The binder covers a helical surface on a CFEM domain-containing protein from Aspergillaceae. One side of this target surface is largely polar and includes D35, K38, S39 and K40. The middle runs from Q61 to D70 and is rich in small residues, among them G62, A63 and G66, which leave the backbone accessible. The other side mixes the nonpolar L78 and L82 with the polar S74, D75 and N79.

Target sequence: MKLSISALLLASLTALTSAASINDIPQCARPCLEDAIKSKTSCAVTDSNCVCSGDNFSKVQGAATGCVLDACGSDTALNQVLPAAQKICG

Starting design, a helical minibinder of 75 residues: GPKERMLKSMKKEIPMVKEMAKKDPEKAERLIKWEWPGLEKEFKEKGLEAALKKWEKKMKKEMKEMEEEIKKENQ

Modelled complex:
């Protein structure tokens, strides 16, 4: 005797694409990051692989912090800008 | 240029972080450790005040180096 069990396993999960991007960085901080990249690295400002490589990211972090604090305020800097920048380079 | 703008910002950063440390020491700790991860050992062993002094010394050294770079570019 065969018993048929109909199991309808329809899990319609929308694929959530979660990608860290420059759009997660508040606009107040974007000129700061560009100036830091230009000041401390040889990278093009759009070349995230270069910016994230070697010591470049730490140089950019160090140079940009004062600008981000001044332009965005400390809460936005610590809660939005720094986490977003870290996610870009991973 | 970008170096002059960064130097101006670094000069403002020192008093801003010192004021932040008075009002919200945990916020100041997060920020100086972000800027210079090597300060975590100083903070753990000697506390925030010592870590801030070391951070300030490093900031002043970097500002001086950037001033010298700007001078060379203007020659």
């Amino acid at each position: 005797m065969k018993l048929s069990i109909s199991a309808l396993l329809l899990a319609s999960l929308t694929a959530l694409t979660s990608a860290a991007s420059i759009n997660d960085i508040p606009q107040c901080a974007r000129p700061c990051l560009e100036d830091a990249i230009k000041s401390k690295t040889s990278c093009a400002v759009t070349d995230s692989n270069c910016v994230c490589s070697g010591d470049n990211f730490s140089k950019v972090q160090g140079a940009a912090t004062g600008c981000v604090l001044d332009a965005c305020g400390s809460d936005t800097a610590l809660n939005q800008v720094l986490p977003a920048a870290q996610k870009i380079c991973g | 240029g970008p170096k002059e703008r960064m130097l101006k910002s670094m000069k403002k950063e020192i008093p801003m972080v010192k004021e932040m440390a008075k009002k919200d020491p945990e916020k100041a700790e997060r920020l100086i450790k972000w800027e210079w991860p090597g300060l975590e050992k100083e903070f753990k062993e000697k506390g925030l005040e010592a870590a801030l002094k070391k951070w300030e010394k490093k900031m002043k050294k970097e500002m001086k180096e950037m001033e010298e770079e700007i001078k060379k570019e203007n020659q």

All structures and outcomes described here are computed, and none comes from an experiment. Each mutant carries one swap in the binder and is compared with the running best, which at first is the starting design.

## Mutant 1: R30K

R30K is predicted to be tolerated, with no gain, and is not kept. In the binder's second helix, R30 lies against target L78 and hydrogen-bonds to its backbone. K30 retains the positive charge but only grazes L78. The unchanged outcome suggests that this hydrogen bond contributes little.

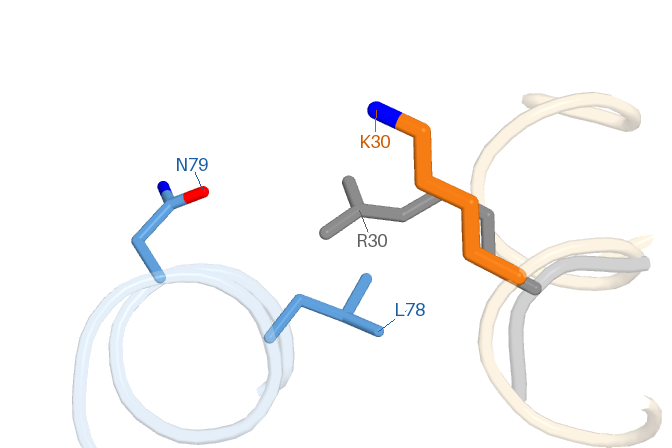
R30K is shown with target L78 and N79, with the old side chain in gray, the new one in orange and target residues in blue. Dashes in these pictures mark polar contacts in a single prediction; some don't hold up in repeat predictions, and the text doesn't count them.

## Mutant 2: P2E

P2E leaves predicted binding about the same, so the starting design remains the running best. P2, at the start of the binder's first helix, rests on target D35 and K38. E2 keeps both contacts and also reaches target S39, without evident benefit.

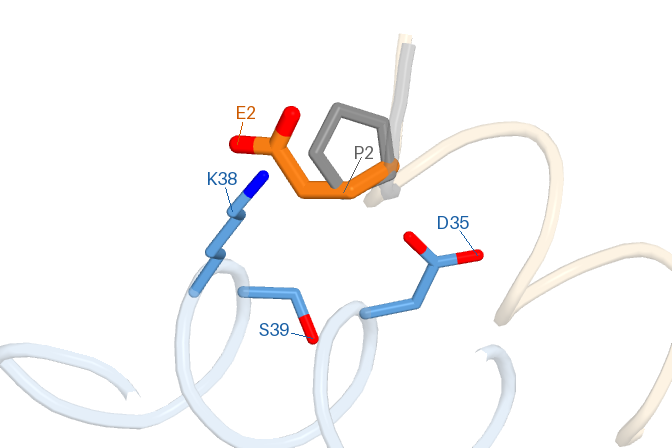
P2E is shown with target D35, K38 and S39.

## Mutant 3: E35Q

The E35Q mutant is predicted to bind better and becomes the running best. E35, in the binder's second helix, sits against target G62 and T65. Q35 preserves that packing and adds a hydrogen bond to the backbone of G62. The two side chains are nearly the same size, but an amide can donate a hydrogen bond to a backbone carbonyl and a charged carboxylate cannot. The gain probably comes from this bond, perhaps helped by removing a charge from a packed site.

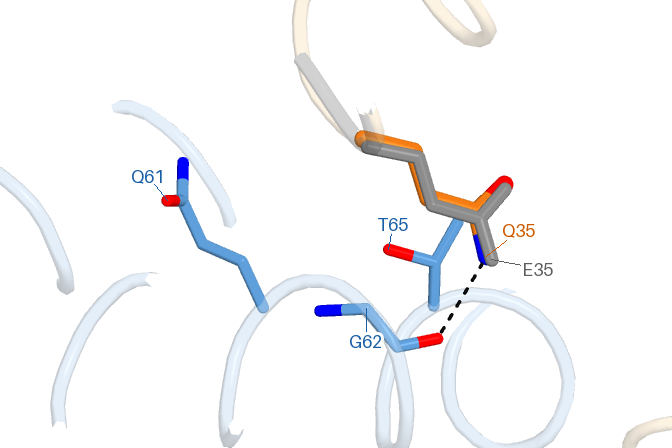
E35Q is shown with target Q61, G62 and T65.

## Mutant 4: E13D

E13D is predicted to be severely damaging and is discarded. From the binder's first helix, E13 contacts target T65 and G66 and hydrogen-bonds to the G66 backbone. D13 has the same charge but is one methylene shorter, and it retains only the packing against G66. Binder W36 also loses contact with target G62. Reach therefore appears to matter here in a way that charge alone cannot replace.

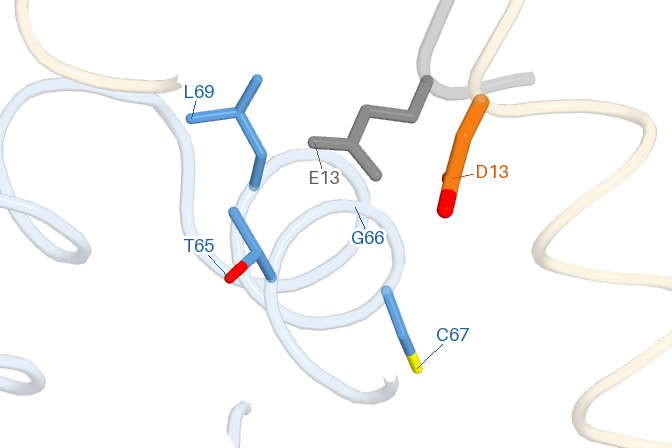
E13D is shown with target T65, G66, C67 and L69.

## Mutant 5: M6V

M6V is predicted to be advantageous and joins E35Q in the running best. M6, in the binder's first helix, spreads across target D35, A36, A63 and C67, whereas V6 touches only D35 and A63. The reduced contact does not itself explain the gain. One possibility is that a compact nonpolar side chain fits between the helices more easily than a long, flexible one.

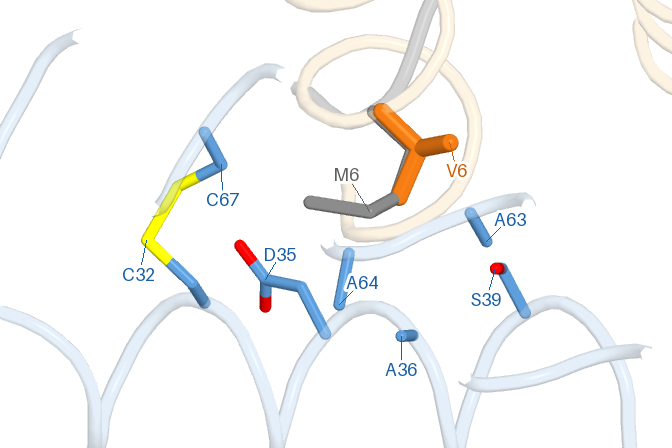
M6V is shown with target C32, D35, A36, S39, A63, A64 and C67.

## Mutant 6: E13A

With E13A, the design is predicted to bind worse, and E13 stays. Binder A13 cannot form the hydrogen bond to the target G66 backbone and only brushes T65 and G66. Elsewhere, binder K27 loses its hydrogen bond to target S74. New contacts from binder V6 to target S39 and from binder Q35 to target T65 apparently do not make up for these losses.

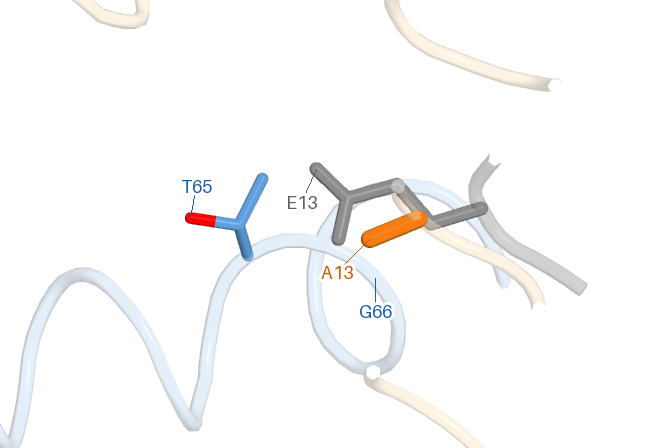
E13A is shown with target T65 and G66.

## Mutant 7: V6R

The V6R mutant is predicted to bind far worse and is dropped. Binder R6 still touches target A63, but it trades the contact with target D35 for one with K40, bringing two positive charges close together. Binder W34 gains contact with target T65 while losing its backbone hydrogen bond to Q61. Repulsion and added bulk are the likely causes, consistent with a site that prefers a small, uncharged residue.

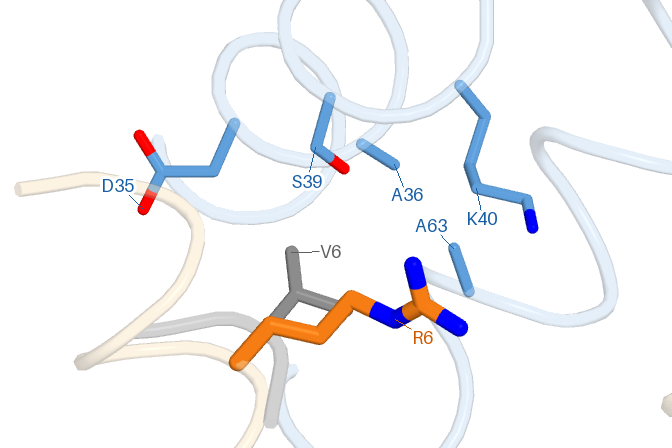
V6R is shown with target D35, A36, S39, K40 and A63.

## Mutant 8: V17L

V17L is predicted to be neutral and is not carried forward. V17, in the binder's first helix, lies at the edge of contact with target L69, and L17 has no consistent target partner. Binder M20 loses target L69, binder R30 loses a hydrogen bond to target N79, and binder L31 exchanges target T65 for L78. These shifts seem to be minor or to cancel out.

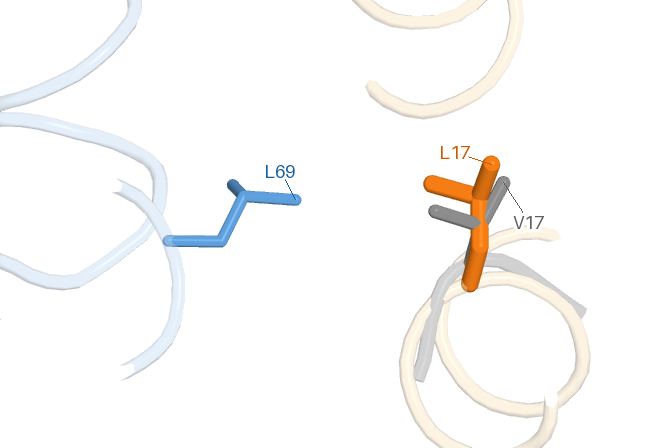
V17L is shown with target L69.

## Mutant 9: K3R

K3R is predicted to be tolerated, leaving the running best unchanged. Near the start of the binder's first helix, K3 and R3 both lean on target S39, and in the mutant binder M66 touches S39 as well. One long, flexible, positive side chain appears to serve as well as the other.

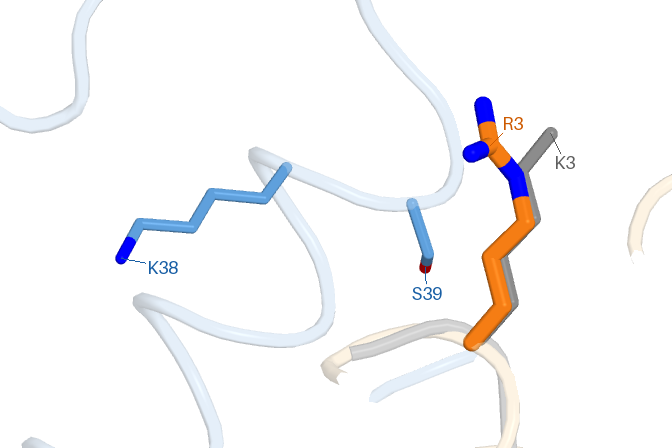
K3R is shown with target K38 and S39.

## Mutant 10: K3F

K3F is predicted to be highly damaging and is rejected. Binder K3 contacts target S39, but the mutant cannot be placed reliably on the target, so there are no new contacts to explain the result. A rigid aromatic ring may be a poor match for this polar edge, which accepts both K and R.

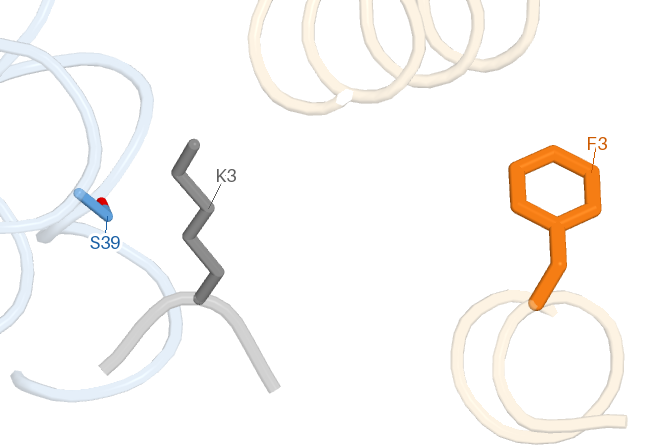
K3F, overlaid on the pose of the earlier design, is shown with target S39.

## Mutant 11: E13D

E13D, now made in the design that carries V6, is again predicted to bind far worse and is not kept. Binder D13 touches target G66 without hydrogen-bonding to its backbone. Binder K27 loses its bond to target S74 and binder W36 loses target G62, although binder L31 gains target L78. The repeated penalty suggests that the shorter acid is unsuitable whether binder position 6 holds M or V.

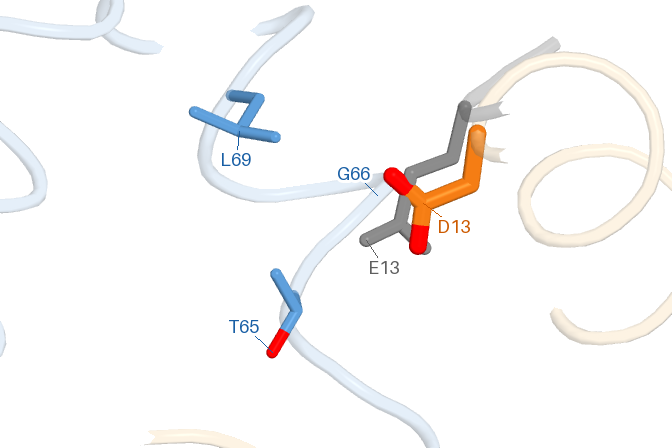
E13D is shown with target T65, G66 and L69.

## Mutant 12: Q35H

The Q35H mutant is predicted to bind worse, so Q35 is retained. Binder H35 still lies against target G62 and T65, but it hydrogen-bonds to T65 instead of the G62 backbone. Binder W36 also leaves target G62, while binder L31 picks up target L78. The partner seems to matter, since a bond to T65 does not stand in for the one to G62.

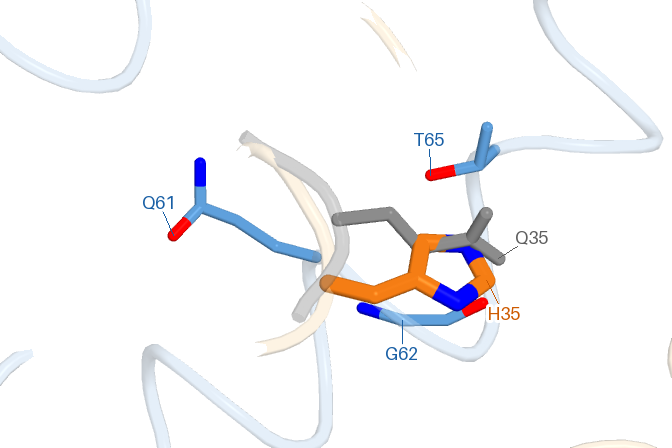
Q35H is shown with target Q61, G62 and T65.

## Mutant 13: E62R

E62R is predicted to be damaging and is set aside. E62, in the binder's fourth helix, forms a salt bridge with target K40. Reversing the charge removes that pairing, and R62 makes only glancing contact with target G62. Binder E69 takes over the bridge to K40 and binder L31 gains target L78, but binder Q35 and W36 both lose their packing against target G62. The penalty may thus reflect disturbance of the central patch as well as loss of the original bridge.

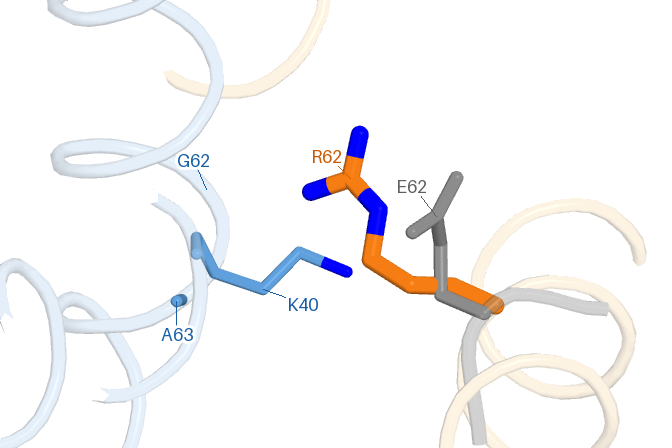
E62R is shown with target K40, G62 and A63.

## Mutant 14: E13N

Predicted binding is far worse with E13N, and the running best stands. Binder N13 touches target T65 and G66 but lacks the hydrogen bond to the G66 backbone. Some contacts form elsewhere, while binder M20, K27 and R30 lose contacts with target L69, S74 and N79, respectively.

Every replacement for E13 loses the same backbone bond. D and N carry larger penalties than A, possibly because they hold a polar group against the target without the reach to form that bond.

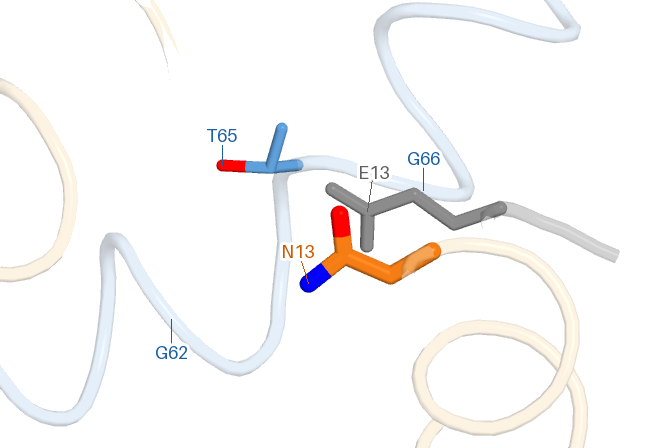
E13N is shown with target G62, T65 and G66.

## Mutant 15: W36N

W36N is predicted to be damaging and is not adopted. W36, in the loop after the binder's second helix, rests on target G62, whereas N36 makes no lasting target contact. The backbone hydrogen bond from binder W34 to target Q61 and the salt bridge from binder E62 to target K40 also disappear, though binder M16, L31 and Q35 gain contacts. A large ring can cover the flat surface left by a glycine, and here it may also steady the neighboring interactions.

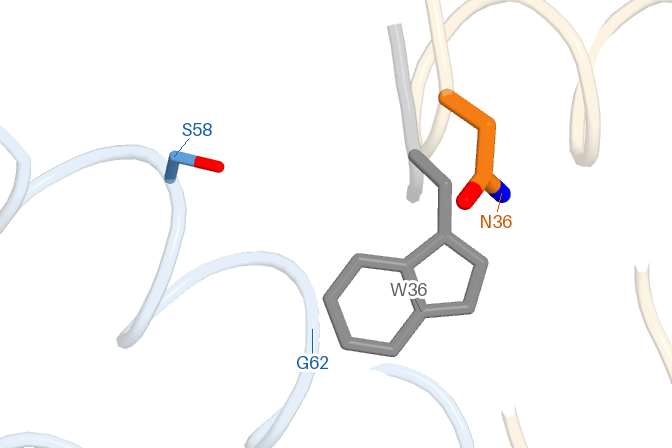
W36N is shown with target S58 and G62.

## Mutant 16: Q35M

With Q35M, the binder is predicted to bind worse, and the swap is discarded. Binder M35 lies against target Q61 and T65 and has no side-chain donor for the G62 backbone. Among other rearrangements, binder W36 loses target G62 and binder R30 loses its bond to the target L78 backbone, while binder S9 and M16 gain target G66. Similar length without the amide appears to be insufficient.

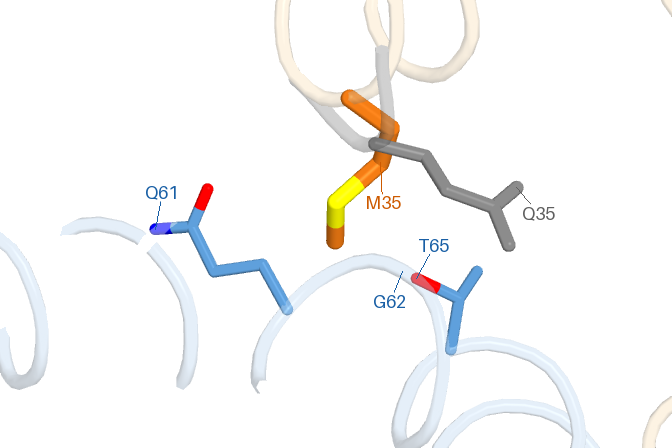
Q35M is shown with target Q61, G62 and T65.

## Mutant 17: K12N

K12N is predicted to be tolerated but does not displace the running best. K12, in the binder's first helix, forms a salt bridge with target D70, and N12 has no stable contact with the target. The bridge appears dispensable, as is common for charge pairs that compete with water.

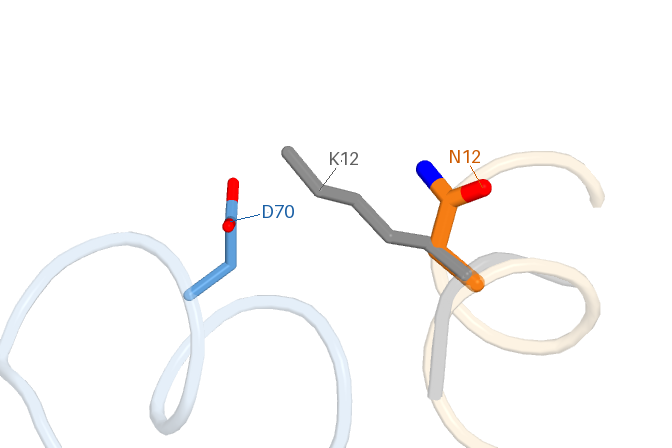
K12N is shown with target D70.

## Mutant 18: P37L

The P37L mutant is predicted to bind worse, so P37 remains. At the start of the binder's third helix, P37 only skims target Q61, and L37 has no regular target contact. Binder L31 and W34 gain contacts with target L78 and Q86, but binder Q35 loses its hydrogen bond to target G62 and binder W36 loses its packing there. The rigid proline probably acts indirectly, shaping the turn that positions those two neighbors.

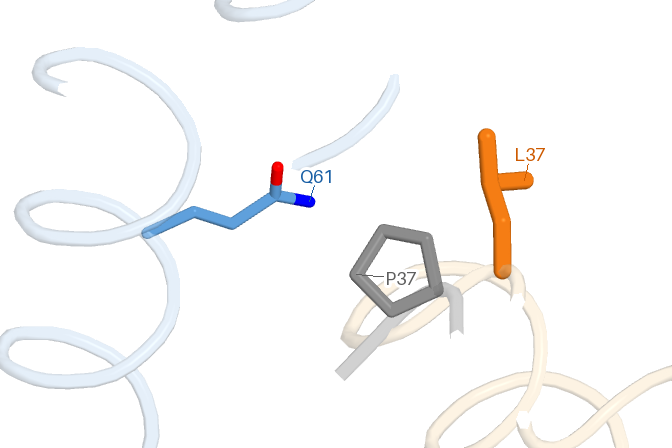
P37L is shown with target Q61.

## The resulting design

The overall best design is E35Q+M6V. It is predicted to bind far better than the starting design, and its interface is modelled with confidence.

Final sequence: GPKERVLKSMKKEIPMVKEMAKKDPEKAERLIKWQWPGLEKEFKEKGLEAALKKWEKKMKKEMKEMEEEIKKENQ

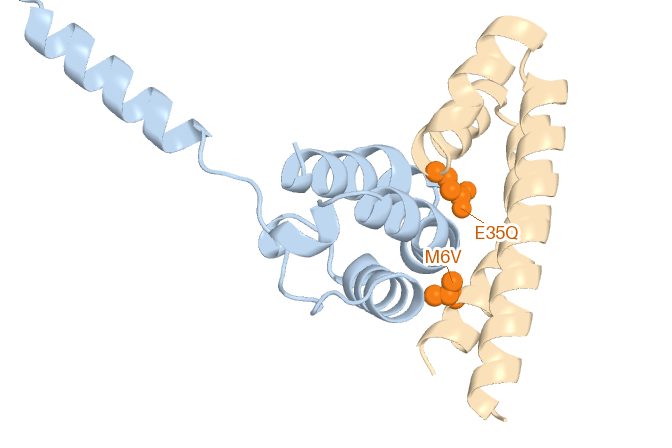
The whole final complex is shown with the target in pale blue, the binder in pale orange and the side chains changed by E35Q+M6V as orange spheres.

## What this target wants from a binder

The predictions favor a binder that hydrogen-bonds to the accessible backbone at target G62 and G66. Among the residues tried, this calls for Q at binder position 35 and E at position 13. Binder W36 adds a large ring against target G62, and binder P37 probably holds that region in shape. Toward the polar side, the predictions favor a compact nonpolar residue such as V at binder position 6, against target D35 and A63, and an acidic residue at binder position 62, opposite target K40.

Binder positions 2, 12, 17 and 30 each accept the one alternative tried, and position 3 accepts K or R. The predictions most strongly disfavor a shorter polar residue at binder position 13, a bulky positive residue at position 6 and F at position 3. They also argue against trimming position 13 to A, replacing the amide at position 35, reversing the charge at position 62, or giving up the W36 and P37 pair.